# Tuning a nanobody against an Alteromonadaceae topoisomerase II

One isoleucine stands out at this site: it sits on a β-strand of the target, and all three CDRs of the starting nanobody reach it. The target is topoisomerase II from Alteromonadaceae, possibly just one domain of it. Every structure and outcome here comes from computation, not experiment.

Target sequence: MLTYYFSVSLTYEECRVLYLPKNNAVVVIEERGKRIQIPAKNLRPFVSQTGLRGRFRLQVSEDKKLLSLDRVS

Starting nanobody: QVQLVESGGGLVQAGGSLRLSCAASRRLGSNYLVAWFRQAPGKEREFVAKILLSNDFTTYGDSVKGRFTISRDNAEYLVYLQMDSLKPEDTAVYYCAAERAISAVGDPGGYQYWGQGTQVTVSS

Predicted complex (target, then binder):
Amino acid sequence: MLTYYFSVSLTYEECRVLYLPKNNAVVVIEERGKRIQIPAKNLRPFVSQTGLRGRFRLQVSEDKKLLSLDRVS
Amino acid sequence: QVQLVESGGGLVQAGGSLRLSCAASRRLGSNYLVAWFRQAPGKEREFVAKILLSNDFTTYGDSVKGRFTISRDNAEYLVYLQMDSLKPEDTAVYYCAAERAISAVGDPGGYQYWGQGTQVTVSS
Repeated sequence: MLTYYFSVSLTYEECRVLYLPKNNAVVVIEERGKRIQIPAKNLRPFVSQTGLRGRFRLQVSEDKKLLSLDRVS
Repeated sequence: QVQLVESGGGLVQAGGSLRLSCAASRRLGSNYLVAWFRQAPGKEREFVAKILLSNDFTTYGDSVKGRFTISRDNAEYLVYLQMDSLKPEDTAVYYCAAERAISAVGDPGGYQYWGQGTQVTVSS
């Protein structure tokens, strides 16, 4: 199991990146600089009227399957 | 919309030092990384250094590792490139660029905002 942390601070308008048409995924840059692709659907539940803000813990299997995504702060 | 402006370039003898600054038109915050690139005449643009603003994690290109240091101010308006032990091969136009730390997979560009560049010339 591999664990990554990344931070997001998007305004509500900037969250548009999570709702683009056709198989929407996003690339995040985790705290050690690695680029990680995440399905946008996994971040959408965290969107609010003030946007998307927080530090997130991402857990993936060793064959790169998403296991969990949690806001930790 | 973010505008970036580089400063601090100039002429320096080999072995000398310069400090470049990249000024942002607004606070960048934790959703950005900032990088320096350089381009010499007739060559492709080369990655120099980057800093992730969420935690100050840094990465350097092999040709500058150990000689250059990227850093930022606490207010998140300025990013610096300290260049020590300069060589004639470091002569280039240096650009700062900023990229959102989250982007769409199909997005064609990594870095969305670019400065106009500052010339660094290292004489032998």

Numbering runs sequentially along each chain, not by an antibody scheme. That isoleucine is target Ile29. The binder's CDR3 pairs backbone to backbone with its strand at Ala25, Val27 and Ile29, while CDR1 meets target Ser9 and CDR2 lies against target Glu31 and Arg32. Each variant is built on the current lead, the best design so far, and compared with it.

## 1. V105A

Predicted affinity is higher with V105A, and this variant becomes the current lead. In CDR3, Ala105 keeps the valine's backbone hydrogen bond to target Ala25 and its packing against Ala25 and Gln37, giving up only the contact with Val26. Perhaps a methyl group fits beside the paired backbones more comfortably than a branched side chain.

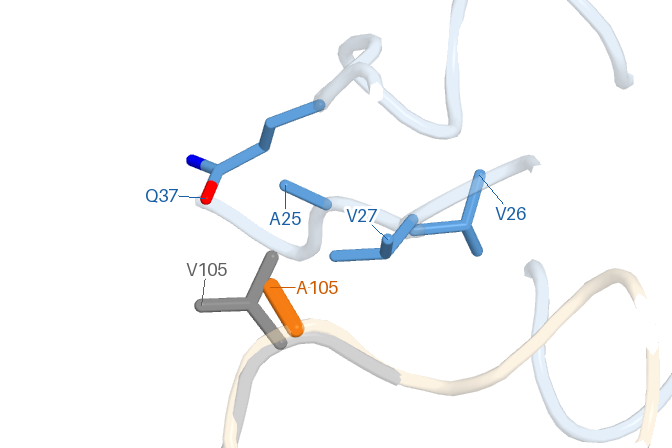
V105A near target Ala25, Val26, Val27 and Gln37, with the old side chain gray, the new one orange and the target's residues blue. Dashes in these pictures mark polar contacts in a single prediction; the text counts only contacts that most of the models share.

## 2. F57G

F57G is predicted to impair binding. The CDR2 phenylalanine rests against target Arg32, whereas glycine makes no lasting contact. An aromatic ring is a good partner for arginine's long chain and flat charged tip, and losing it probably explains the drop.

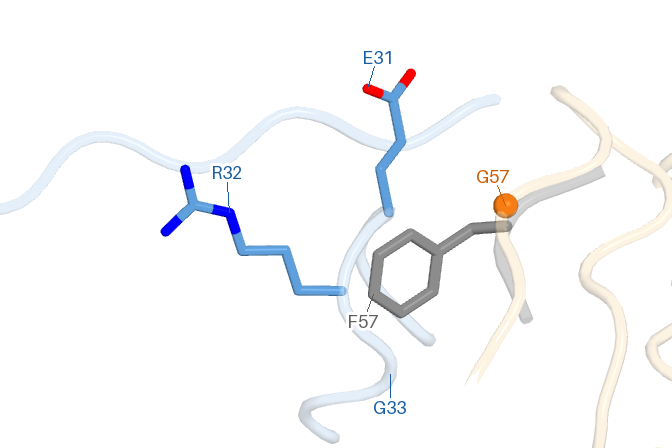
F57G beside target Glu31, Arg32 and Gly33.

## 3. N31D

With N31D, predicted affinity is lower. In CDR1, Asn31 hydrogen-bonds to the backbone of target Ser9; aspartate still touches Ser9 but loses the bond. The shapes are nearly identical, so the likely cause is trading an amide, which can donate a hydrogen bond, for a charged group that cannot.

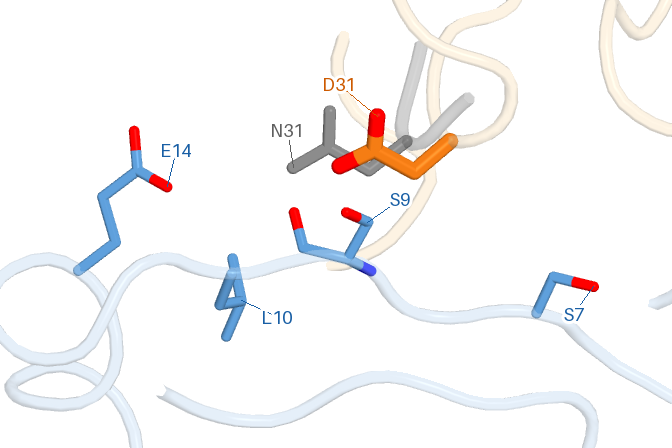
N31D with target Ser7, Ser9, Leu10 and Glu14.

## 4. N55L

The N55L swap lowers predicted affinity. Asn55 in CDR2 lies against target Glu31, but leucine meets target Arg53 instead, and the pose shifts. Binder Ser30, Leu52 and Thr59 find new contacts, while Asn31 lets go of target Ser9 and Leu52 leaves Glu31. A polar side chain seems better suited to holding CDR2 by this charged loop.

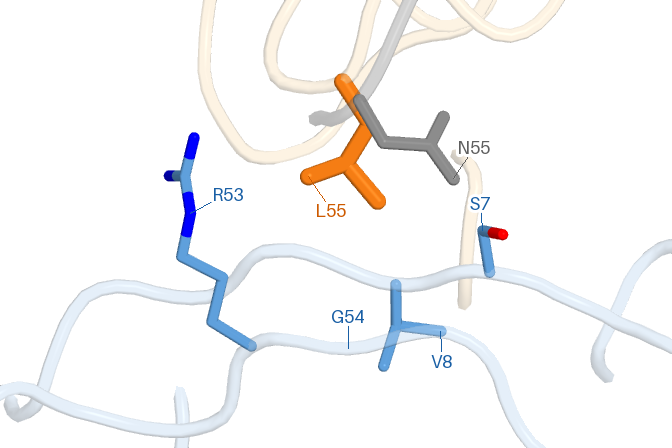
N55L near target Ser7, Val8, Arg53 and Gly54, with the old binder laid onto the new pose.

## 5. E99Y

E99Y is expected to weaken binding. Glu99 in CDR3 packs against target Ile29 and forms a salt bridge with Arg35; tyrosine keeps only the packing. Binder Lys50 and Thr59 gain contacts around target Glu30 and Glu31, but Asn31 loses Ser9 and Leu52 loses Glu31. The missing charge pair is the simplest explanation, though the rearrangement may contribute.

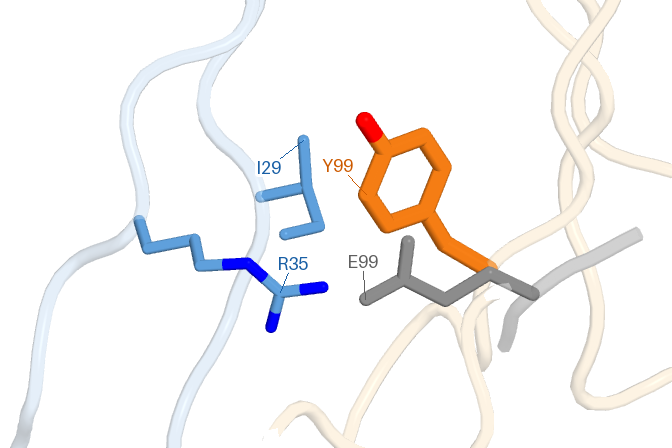
E99Y next to target Ile29 and Arg35.

## 6. R100H

Predicted affinity falls with R100H. In this lead, CDR3's Arg100 only grazes target Ile29, and histidine just brushes Leu10 and Ile29. Such faint contacts do not explain the loss.

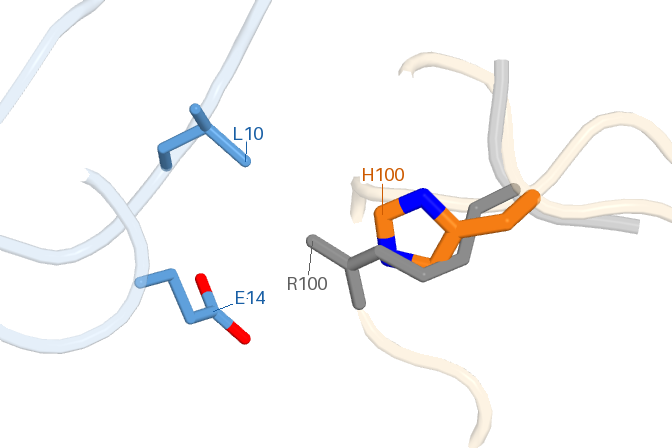
R100H with target Leu10 and Glu14.

## 7. F57D

For F57D, predicted affinity is far lower. The ring that covered target Arg32 is gone, and no reliable pose emerges, so there are no new contacts to read. Aspartate might seem a natural partner for arginine, but target Glu30 and Glu31 are close by and could repel it. That would fit its faring worse than glycine.

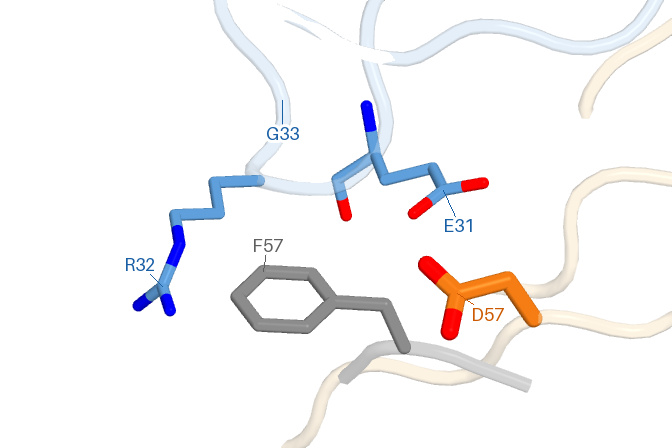
F57D beside target Glu31, Arg32 and Gly33.

## 8. S103G

S103G is predicted to impair binding severely. Both serine and glycine make the same backbone hydrogen bond from CDR3 to target Val27, so the contacts offer no explanation. Glycine is flexible and a poor strand former, and it plausibly loosens the stretch that pairs with the target.

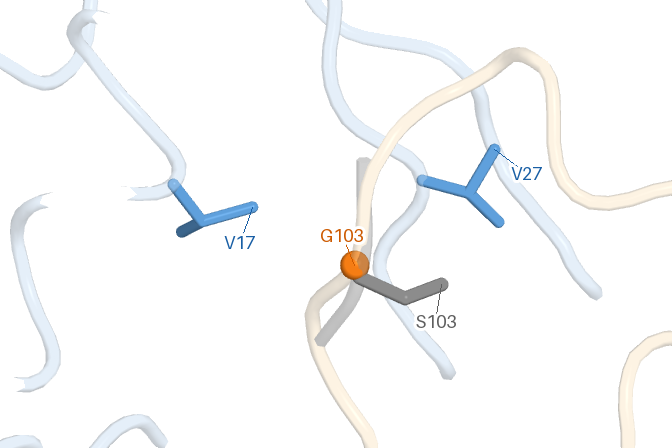
S103G near target Val17 and Val27.

## 9. A105F

Predicted affinity is lower for A105F. Phenylalanine keeps alanine's backbone bond and packing and adds target Val27, but over in CDR1, Asn31 stops packing against target Ser9. As with valine, more bulk is no advantage here; the ring may nudge the binder out of its best fit.

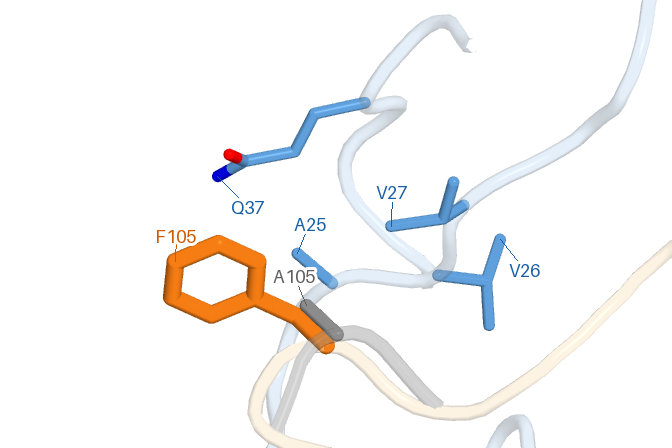
A105F with target Ala25, Val26, Val27 and Gln37.

## 10. A105G

A105G brings a large drop in predicted affinity. The backbone bond to target Ala25 survives, but the packing against Ala25 and Gln37 disappears with the methyl group. Of the residues tried here alanine does best, probably because it supplies some packing and backbone restraint without crowding.

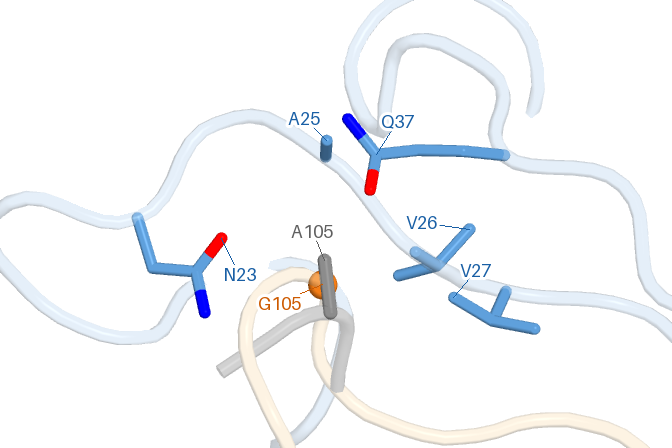
A105G among target Asn23, Ala25, Val26, Val27 and Gln37.

## 11. S30L

S30L leaves predicted affinity about the same, so it is not kept. The CDR1 serine hardly reaches target Ser9, while leucine packs against it. A hydrophobic side chain presumably gains little from a small polar neighbor.

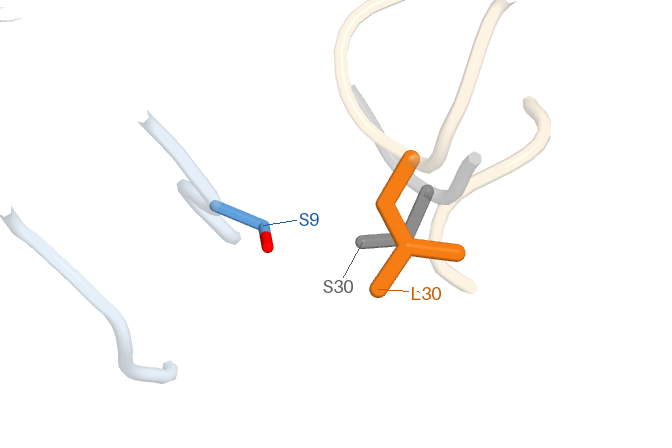
S30L next to target Ser9.

## 12. L52Y

Predicted binding is essentially unchanged with L52Y, and the lead stays. In CDR2, Leu52 leans on target Glu31; tyrosine instead packs against Ser7 and hydrogen-bonds to the backbone of Ile29. Binder Lys50 gains backbone bonds to target Glu30 and Glu31, but Asn31 loses Ser9 and Phe57 loses Arg32. Gains and losses appear to cancel.

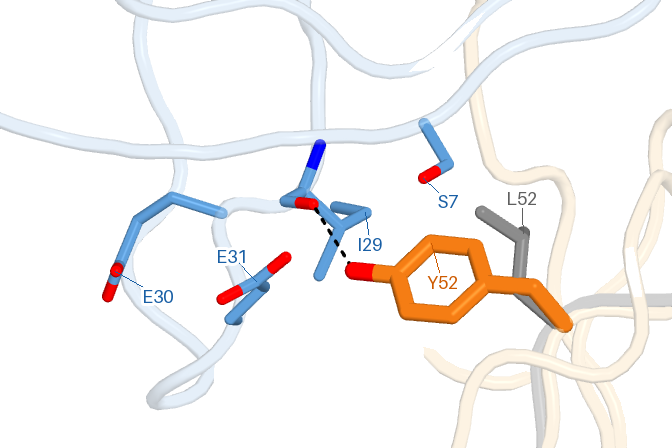
L52Y near target Ser7, Ile29, Glu30 and Glu31, with the old binder laid onto the new pose.

## 13. A101V

A101V is predicted to improve binding and joins V105A in the current lead. Alanine at this CDR3 position offers target Ile29 only a backbone hydrogen bond. Valine keeps the bond and also packs against Ile29. The added hydrophobic contact and valine's preference for strands could both help.

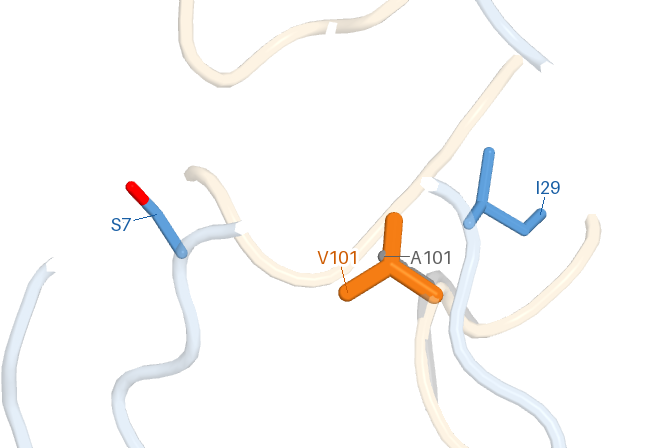
A101V with target Ser7 and Ile29.

## 14. L52Y

On the lead that now carries Val101, L52Y gives lower predicted affinity. Tyrosine retains leucine's contact with target Glu31, adds Ser7, and hydrogen-bonds to the backbone from Ile29 through Glu31. Binder Asn31 moves from target Ser9 to Leu10, Asn55 trades its Glu31 backbone bond for one to Ser7, and Phe57 picks up Glu31. On both leads, tyrosine's new bonds come at the expense of existing ones, and here the exchange seems unfavorable.

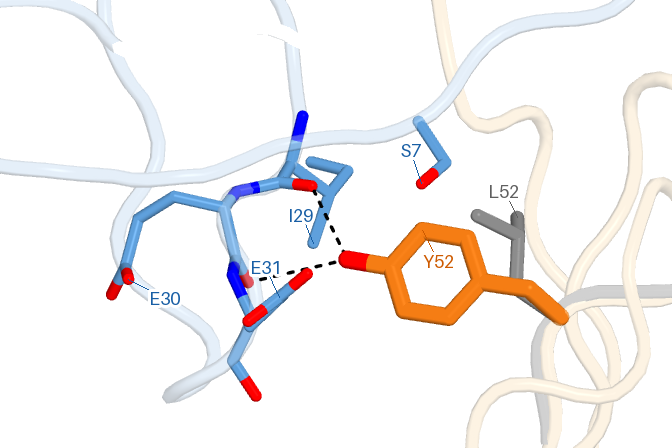
L52Y by target Ser7, Ile29, Glu30 and Glu31, with the old binder laid onto the new pose.

## 15. I102N

Predicted affinity plummets with I102N. Ile102 in CDR3 nestles among target Val8, Leu10, Val26 and Val28, and with asparagine the complex cannot be placed with confidence. A polar amide would find few partners among these hydrophobic side chains, which suggests that the isoleucine is an anchor.

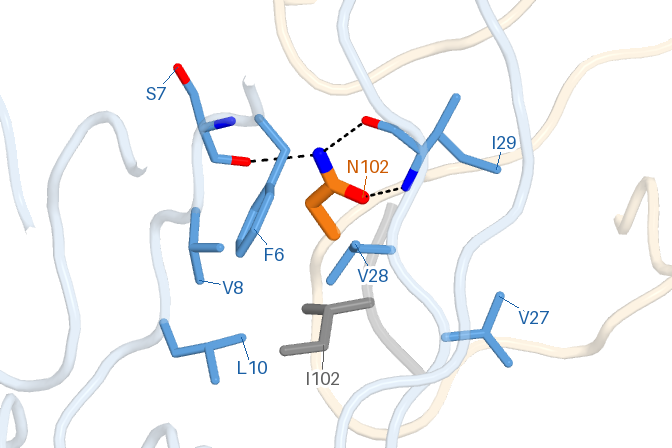
I102N among target Phe6, Val8, Leu10, Val28 and their neighbors.

## 16. Y111F

Y111F makes no real difference to predicted affinity and is left behind. With or without its hydroxyl, this CDR3 ring only skims target Arg35, so the hydroxyl appears to contribute little.

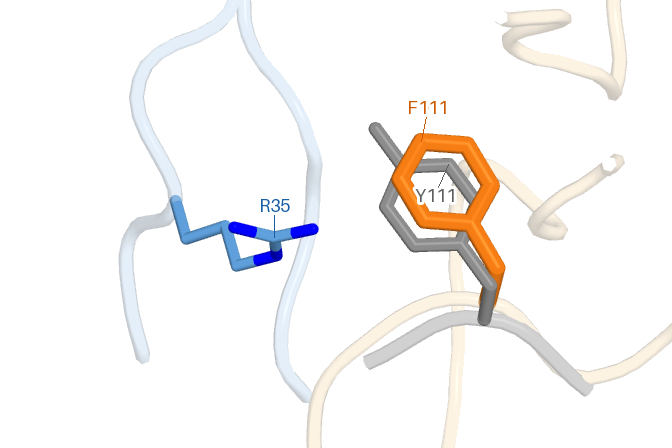
Y111F near target Arg35.

## 17. S103R

S103R raises predicted affinity, making this variant the current lead. Arginine preserves serine's backbone bond to target Val27 and adds packing against that valine. No salt bridge appears, so the benefit probably comes from the hydrocarbon part of the side chain. The order here, glycine below serine below arginine, fits a position that rewards backbone support and cover for Val27.

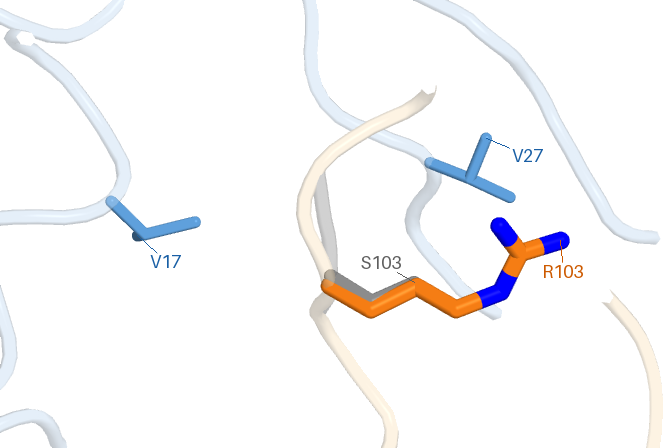
S103R with target Val17 and Val27.

## 18. R100W

With R100W, predicted affinity holds roughly level, and the swap is not adopted. In this lead, Arg100 forms a salt bridge with target Glu14, which tryptophan replaces with packing against Leu10 and Glu14. Along CDR3, Ile102 trades target Val8 for Val17, Ala104 and Gly106 reach target Asn23, and Val101 stops packing against Ile29. These changes seem to balance out.

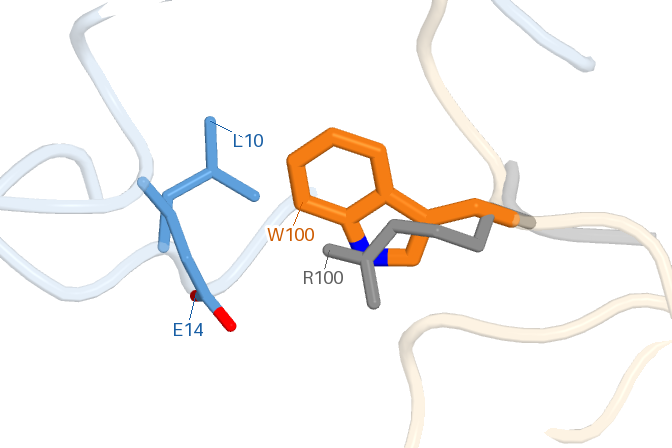
R100W beside target Leu10 and Glu14.

## 19. R100P

R100P also has little effect on predicted binding, so arginine stays. Proline gives up the salt bridge to target Glu14 and makes only glancing contact with Ile29. Together with the tryptophan result, this suggests that the bridge is dispensable, and it leaves histidine's loss on an earlier lead unexplained.

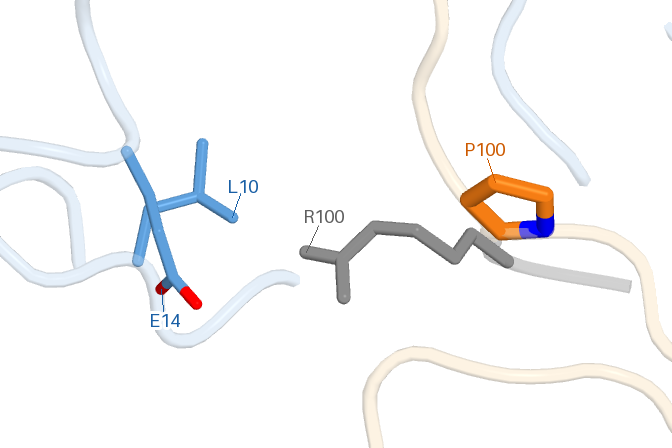
R100P with target Leu10 and Glu14.

## What the predictions favor

The best design overall is variant 17, carrying A101V/S103R/V105A. Its predicted affinity is far higher than the starting nanobody's, and its interface is modelled with confidence.

Final nanobody: QVQLVESGGGLVQAGGSLRLSCAASRRLGSNYLVAWFRQAPGKEREFVAKILLSNDFTTYGDSVKGRFTISRDNAEYLVYLQMDSLKPEDTAVYYCAAERVIRAAGDPGGYQYWGQGTQVTVSS

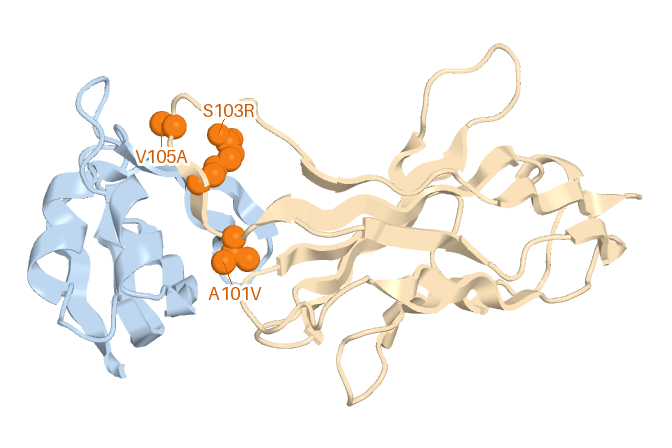
The whole final complex, with the target pale blue, the binder pale orange and the side chains that differ from the start as orange spheres.

The predictions favor a CDR3 that pairs with the target's strand at Ala25, Val27 and Ile29, with side chains sized to their neighbors. That means valine at binder position 101 against Ile29, a long side chain such as arginine at 103 over Val27, and a small alanine at 105 by Ala25 and Gln37. Position 102 needs a hydrophobic residue like isoleucine for the patch formed by target Val8, Leu10, Val26 and Val28.

Around that core, the modelled interface favors an acid at binder position 99 for target Arg35, an aromatic ring at 57 for Arg32, a polar asparagine at 55 by Glu31, and an amide at 31 for the Ser9 backbone. Positions 30 and 111 tolerate the swaps tried, as does 100 apart from histidine.

The swaps with the largest predicted costs, and so the ones to avoid, are glycine at 103 or 105, asparagine at 102 and aspartate at 57. Extra bulk at 52 or 105 brings no predicted gain either, since the contacts it adds come with losses elsewhere.